Biochemist: The target is an HTH cro/C1-type domain-containing protein from Leptotrichia, possibly a single domain of it.

Its sequence is: MMNLRKLKGKIIEKGYTAGQLAKKIGIGNTSMSYKMNQHKPFNLFEMKKIIELLDLSSEEIMNIFFS

The starting binder, a nanobody numbered sequentially along its chain, is: DVQLVESGGGLVQAGGSLRVSCAASGRTFSILLVGWFRQAPGKEREFVAAIAVIDGTTYYADSVKGRFTISRDSAKNTVYLQMNSLKPEDTAVYYCAATTTVYDDDTGREYNTAYWGQGTQVTVSS

Predicted complex (target, then binder):
Amino acid sequence: MMNLRKLKGKIIEKGYTAGQLAKKIGIGNTSMSYKMNQHKPFNLFEMKKIIELLDLSSEEIMNIFFS
Amino acid sequence: DVQLVESGGGLVQAGGSLRVSCAASGRTFSILLVGWFRQAPGKEREFVAAIAVIDGTTYYADSVKGRFTISRDSAKNTVYLQMNSLKPEDTAVYYCAATTTVYDDDTGREYNTAYWGQGTQVTVSS
């Protein structure tokens, strides 16, 4: 399972709202809400955008995407 | 489901090279990211490298940049980690993992999850 709690924490740390991140990765607010609550998956493009936009460290990549 | 099998571990002298492989089977079309991780005795598991399957974008831990290369052979559904200039601190069990999409028949949800291999031992002697 993706660690969405750690993802939420990183979004806040970088000064985004979930809605702002959603726009930058190319999805609507409703879709972002479903993905952040594990009703829909993130696709690879969205994951890459998340890694890039949040400037995730190696440890954060592991803890968010491989937990 | 996705199954991952690591191979290629062994004993190598410091300064040497070794390549480990991660062979994927099952629902391989669902794989988004493949990562290599390692765990030394008494330490927490740590990220080493990852590759985005579709376009080959790579990510590396700072401790291995310039020494390790992750790559993928799409025809064989296999991801490699080429480890050069090995140091004793690289000694660990190396695990492969894949982030995938899954559909849960019971709840009707789709979500991301990870599958892990069993690991391959890499030992670097001085």

Where does it sit?

Structural biologist: On a hydrophobic patch that includes target Leu44, Met47, Ile51, Ile61, Met62 and Phe66, bordered by Lys48, Ser58 and the loop around His39. Every structure and outcome here is computed, with no binder made or measured.

Biochemist: Take Gly35 to His, in CDR1, where the glycine only grazes target Phe66. Is predicted binding up, down or flat?

Structural biologist: Down sharply. The variant has no reliable pose. A ring may be too bulky here in this arrangement of the interface.

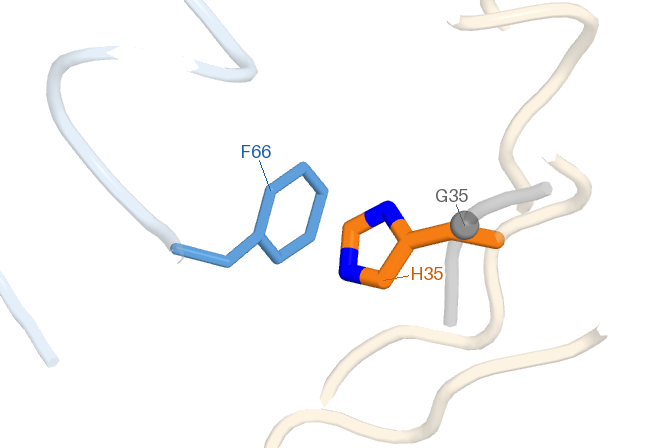
Gly35 to His near target Phe66, with the old residue gray, the new one orange and the target blue. Here and below, any dashes link polar atoms that lie close in one sampled model; the discussion ignores those that don't recur across predictions.

Biochemist: In CDR3, Asn112 rests against target Met2, Pro41 and Met47 and hydrogen-bonds to the Phe42 backbone. Hypothetically, would Asn112 to Ile weaken the nanobody's hold on the target or strengthen it?

Structural biologist: Weaken it, by prediction. Isoleucine keeps Met2 and Pro41 and adds a backbone bond to Met2, but loses Phe42 and Met47. Binder Glu110 also loses its bond to target Lys40. The asparagine's polar amide probably helps position this loop.

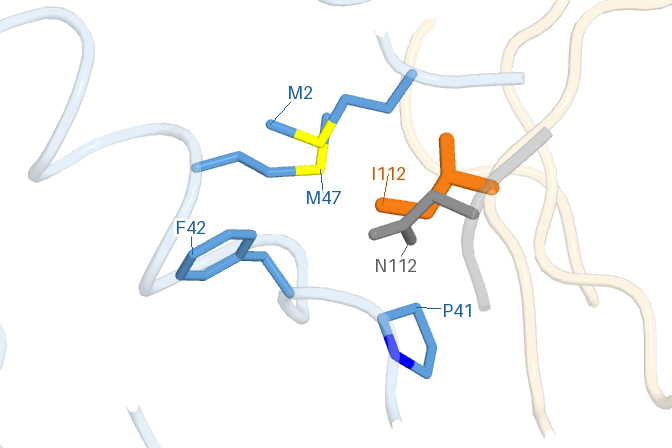
Asn112 to Ile with target Met2, Pro41, Phe42 and Met47.

Biochemist: Leu32, in CDR1, lies against target Leu44 and Met47. How does Leu32 to Lys compare with the incumbent, our best design so far?

Structural biologist: It is predicted to bind more weakly. Lysine keeps Leu44 but loses Met47, and its charge likely suits these greasy neighbours poorly.

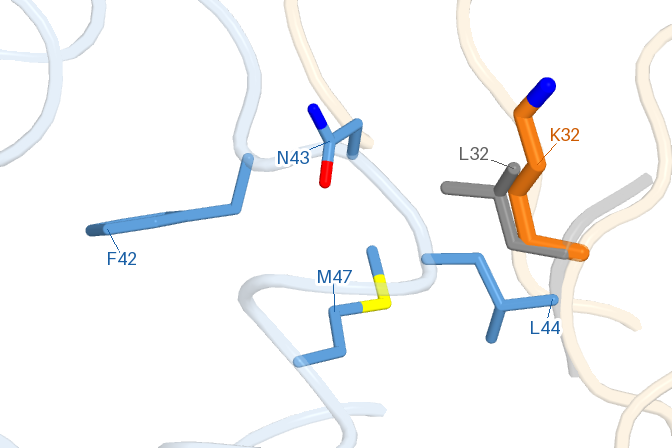
Leu32 to Lys beside target Leu44 and Met47.

Biochemist: In CDR3, Ala98 skims target Phe66, Glu110 touches target Pro41 and pairs backbones with Lys40, and Thr113 bonds to the target's Met1 backbone. What do Ala98 to Trp, Glu110 to Asp and Thr113 to Ser together do to affinity?

Structural biologist: They reduce predicted affinity. Tryptophan gains no real hold on Phe66, aspartate keeps only Pro41, and serine drops the Met1 bond. Binder Thr99 also loses its hydrogen bond to target Phe65. Lost bonds may be the cost, but no replacement can be singled out.

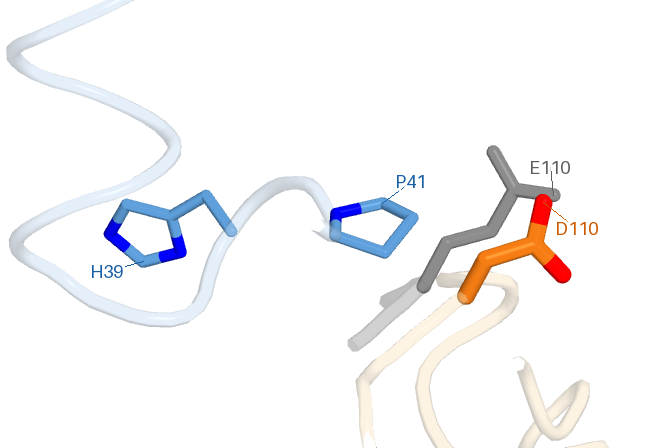
Glu110 to Asp with target His39 and Pro41.

Biochemist: CDR2's Asp55 forms a salt bridge with target Lys48, while CDR3's Thr99 touches target Met47 and bonds to the Phe65 backbone. What's the effect of Asp55 to Tyr and Thr99 to Asn, plus Glu110 to Tyr at that Lys40 contact?

Structural biologist: Negative, as modelled. Asn99 preserves the threonine's contacts. Tyr55 trades the salt bridge for packing against target Leu44, Phe45 and Lys48, and Tyr110 loses the backbone bond. The added packing apparently cannot repay those losses.

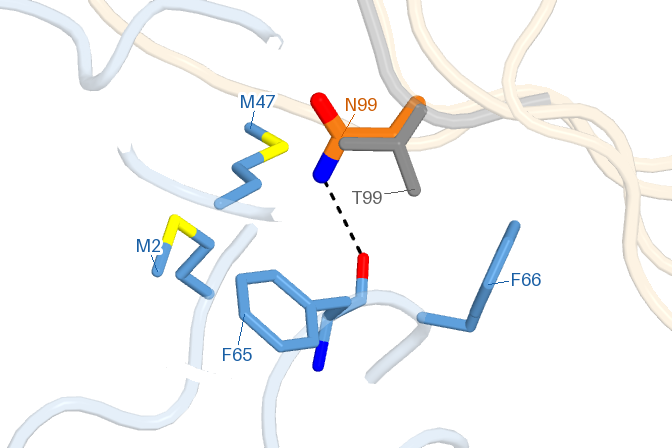
Thr99 to Asn among target Met2, Met47, Phe65 and Phe66.

Biochemist: Could I order just Asp55 to Thr, at that Lys48 bridge, without worrying about losing binding?

Structural biologist: No, binding is expected to drop. Threonine merely brushes target Leu44, and the bridge is gone, which suggests the charge pairing matters in this pose.

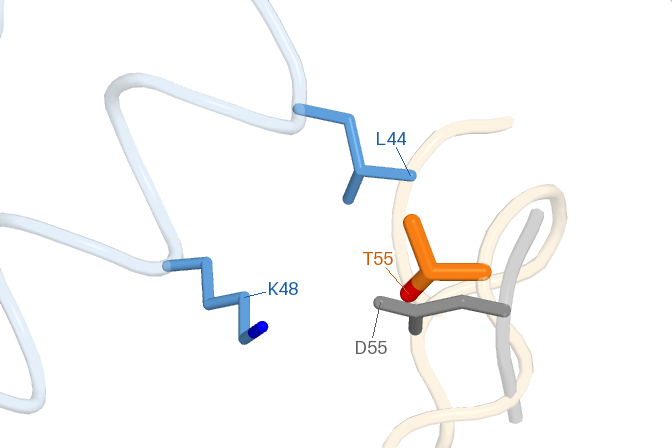
Asp55 to Thr with target Leu44 and Lys48.

Biochemist: Tyr111, in CDR3, leans on target Met1. After Tyr111 to Ser, is binding up, down or flat?

Structural biologist: Flat, in the prediction, so the starting design stays. Serine only grazes target Gln38 and Pro41, and binder Glu110 loses its Lys40 bond. Neither the ring nor that bond seems essential.

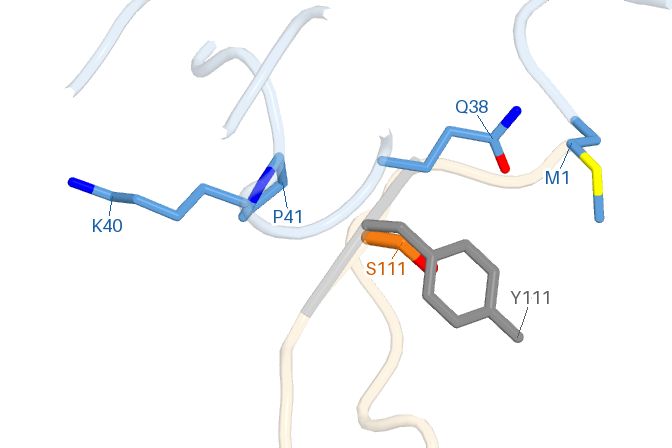
Tyr111 to Ser with target Met1, Gln38, Lys40 and Pro41.

Biochemist: CDR3's Arg109 hydrogen-bonds to target His39. Hypothetically, is Arg109 to Glu better or worse?

Structural biologist: Neither, as computed, and it isn't kept. Glutamate also bonds to His39 and rests against it. Histidine can donate or accept hydrogen bonds, which may explain why either charge is tolerated.

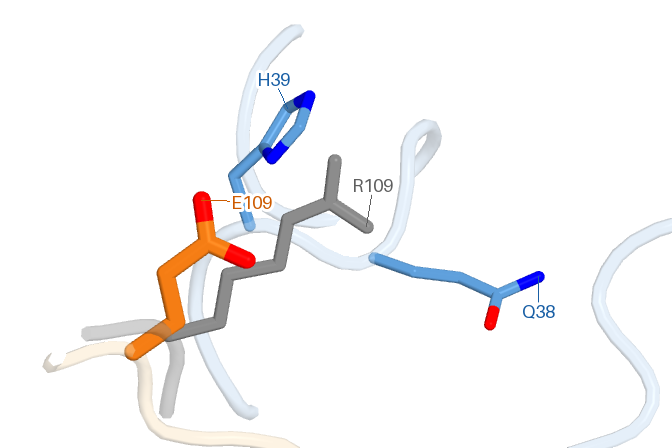
Arg109 to Glu beside target Gln38 and His39.

Biochemist: At the same His39 contact, how does Arg109 to Asn compare with the incumbent?

Structural biologist: It is predicted to bind more tightly and becomes the incumbent. Asparagine bonds to and lies against His39, while binder Glu110 gains a backbone pairing with that histidine. A short, neutral side chain may let the loops settle closer.

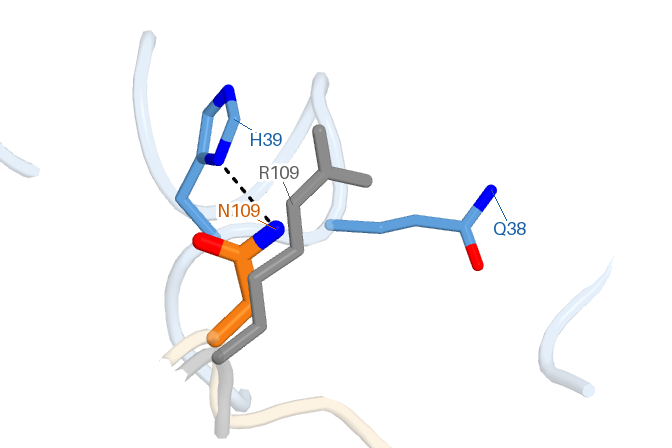
Arg109 to Asn beside target Gln38 and His39.

Biochemist: What's the effect of combining Gly35 to His by target Phe66, Asn109 to His at target His39, and Thr58 to Phe, at a CDR2 position with no lasting target contact?

Structural biologist: Strongly negative, by prediction. No dependable pose emerges, so contacts can't explain it. His35 is a suspect, given its earlier result.

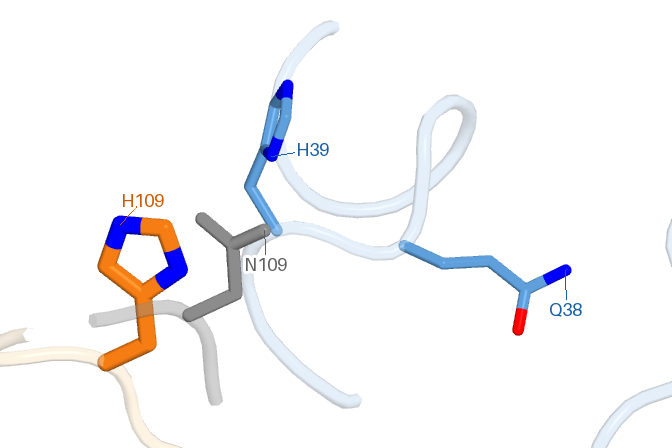
Asn109 to His with target Gln38 and His39.

Biochemist: With Asn109 retained, could I safely order Gly35 to His alone, beside target Phe66?

Structural biologist: No, predicted binding falls steeply, again without a trustworthy pose. Asn109 apparently does nothing to make room for the ring.

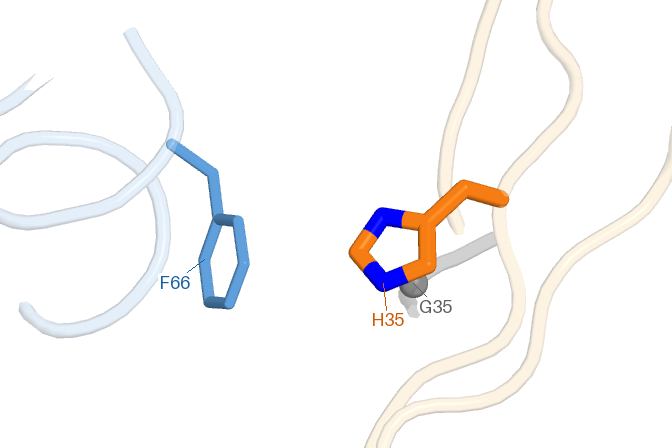
Gly35 to His near target Phe66.

Biochemist: In CDR2, binder Ile51 has no steady target contact, and Tyr59 lies against the target's own Ile51. With binder Ile51 to Met, Tyr59 to Ile, and Asn109 to His at target His39, is binding up, down or flat?

Structural biologist: Down, as modelled. Ile59 touches target Ile61 instead of Ile51, and His109 meets His39 without a hydrogen bond. Either change could contribute.

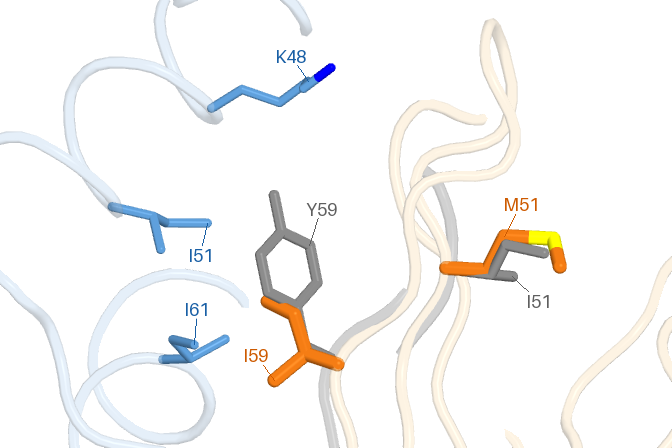
Binder Tyr59 to Ile and Ile51 to Met, with target Lys48, Ile51 and Ile61.

Biochemist: The incumbent still has Gly35 grazing target Phe66, Thr58 free of the target, and Tyr59 on target Ile51. Would Gly35 to His, Thr58 to Phe and Tyr59 to Ile together be better or worse?

Structural biologist: Better, by prediction, and all three carry forward. The pose shifts. His35 now presses on Phe66, the Phe58 backbone bonds to target Lys48, and Ile59 nestles among target Leu44, Lys48 and Ile51. In the binder's framework, Arg45 reaches target Met62, while Glu46 and the Phe47 backbone engage target Ser58. Binder Leu32 lets go of target Leu44 and Met47.

The replacements seem to depend on each other. Perhaps a smaller residue at 59 permits a pose in which His35 fits.

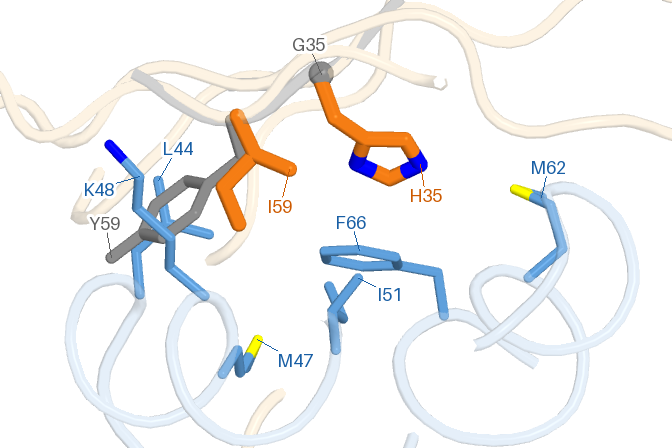
Tyr59 to Ile and Gly35 to His, with the old binder laid onto the new pose, near target Leu44, Lys48, Ile51 and Phe66.

Biochemist: Now binder Phe58 bonds to target Lys48, Thr99 skims target Phe66, and Asn109 holds target His39. How does a variant with Phe58 to Thr, Thr99 to Asn and Asn109 to Leu compare?

Structural biologist: It is expected to bind more weakly. Thr58 keeps the backbone bond and Asn99 rests on Phe66, but Leu109 leaves His39. Backbone bonds from binder Glu110 to His39 and binder Phe47 to target Ser58 also go. Releasing His39 is a plausible cause, though not an isolated one.

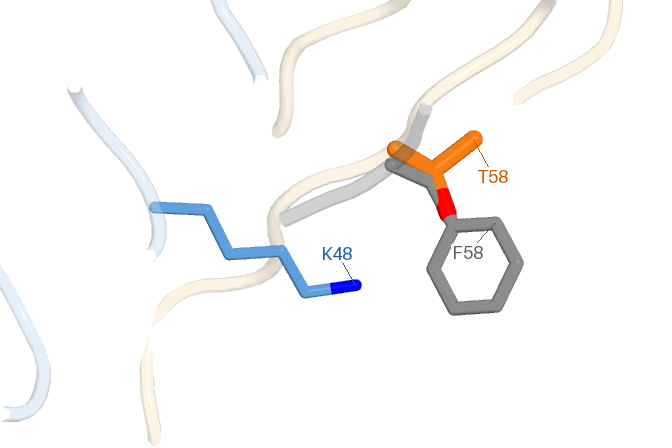
Phe58 to Thr beside target Lys48.

Biochemist: What happens to affinity with Phe58 to Tyr at that Lys48 bond, Thr99 to Leu by target Phe66, and Ile59 to Val amid target Leu44, Lys48 and Ile51?

Structural biologist: Predicted affinity is greatly reduced, and no pose is convincing. Valine may be too short to fill the space, but the other replacements could also be responsible.

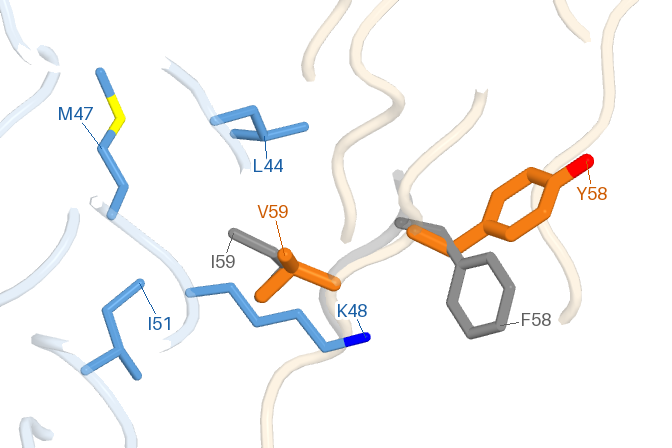
Ile59 to Val and Phe58 to Tyr, laid onto the earlier design's pose, with target Leu44, Met47, Lys48 and Ile51.

Biochemist: CDR1's Leu33 touches target Leu44 and Phe66. Binder Glu110 pairs backbones with target His39 and leans on Lys40, while binder Tyr111 brushes target Met1 and Pro41. What's the effect of Leu33 to Ile, Glu110 to Pro and Tyr111 to Leu?

Structural biologist: Neutral, as computed, so the incumbent stays. Ile33 keeps only Leu44, Pro110 just grazes target Gln38 and Pro41, and Leu111 makes no lasting contact. The contacts don't explain why these losses cost so little.

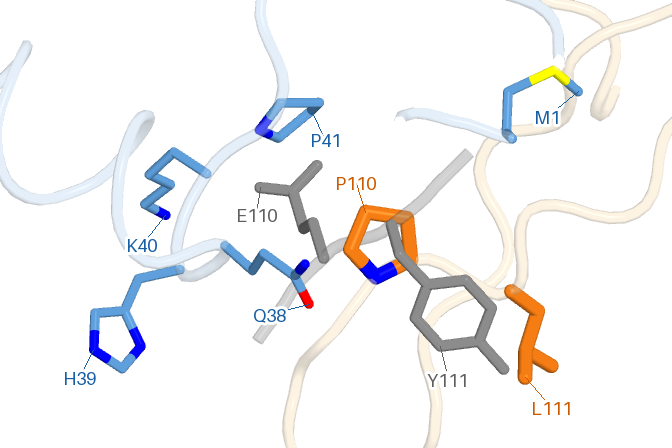
Glu110 to Pro and Tyr111 to Leu with target Met1, Gln38, His39, Lys40 and Pro41.

Biochemist: Binder Ile51 now skims target Leu44, CDR2's Ile54 has no steady contact, and Asn109 still bonds to target His39. Can I order Ile51 to Met, Ile54 to Ser and Asn109 to His without losing binding?

Structural biologist: Yes, binding is predicted to improve, and this becomes the incumbent. Met51 still skims Leu44, Ser54 stays clear, and His109 lies against His39 without the hydrogen bond. Those contacts don't account for the gain. Serine may suit an exposed position, but its effect isn't isolated.

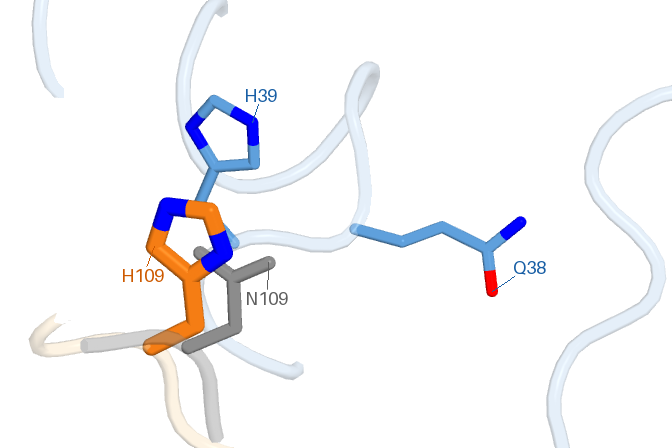
Asn109 to His beside target Gln38 and His39.

Biochemist: Binder Ile59 sits among target Leu44, Lys48 and Ile51. After Ile59 to Tyr, is binding up, down or flat?

Structural biologist: Far down, by prediction. Tyrosine keeps Lys48 and Ile51 but loses Leu44. Binder Phe58 loses its Lys48 bond and Thr57 leaves target Phe45, although His109 gains a bond to target His39. The larger ring probably displaces CDR2, consistent with the poor showing of every variant pairing His35 with Tyr59.

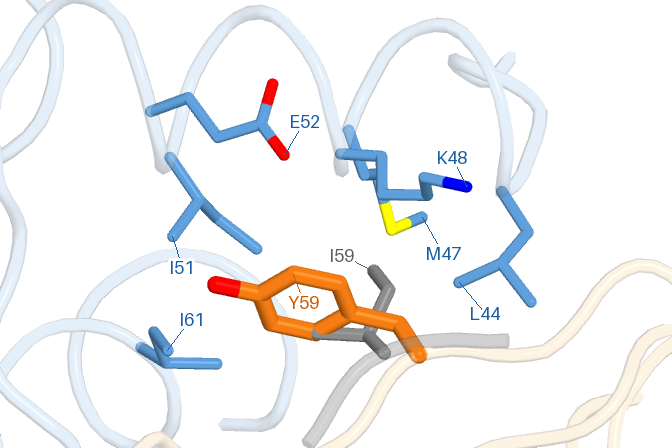
Ile59 to Tyr among target Leu44, Lys48, Ile51 and Ile61.

Biochemist: Which design is best overall?

Structural biologist: The incumbent, carrying Gly35 to His, Ile51 to Met, Ile54 to Ser, Thr58 to Phe, Tyr59 to Ile and Arg109 to His. It is predicted to bind far better than the start, with a confidently modelled interface.

Its sequence is: DVQLVESGGGLVQAGGSLRVSCAASGRTFSILLVHWFRQAPGKEREFVAAMAVSDGTFIYADSVKGRFTISRDSAKNTVYLQMNSLKPEDTAVYYCAATTTVYDDDTGHEYNTAYWGQGTQVTVSS

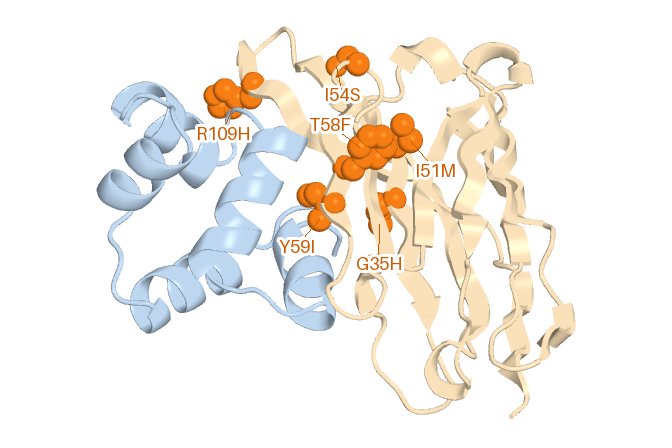
The whole final complex, with the target pale blue, the binder pale orange and side chains that differ from the start as orange spheres.

Biochemist: So what does this target want from a binder?

Structural biologist: The predictions favor hydrophobic coverage edged with backbone hydrogen bonds. Binder Leu33, Ala50, Ala52, Thr57 and Ile59 surround target Leu44. Framework Phe37, Arg45 and Phe47 cover target Met62, and binder Leu33, His35 and Phe47 meet target Phe66. The backbones of binder Phe47, Phe58 and Glu110 bond to target Ser58, Lys48 and His39, respectively.

The clearest preference is for branched, aliphatic isoleucine at binder position 59 in company with His35 and Phe58. At 109, the predictions favor a compact polar side chain against target His39: asparagine helps alone, while histidine is supported only in combination.

In the starting pose, they disfavor putting lysine in place of binder Leu32 or removing the polar contacts of Asp55 and Asn112. Above all, they argue against pairing His35 with Tyr59, so those positions are best judged together.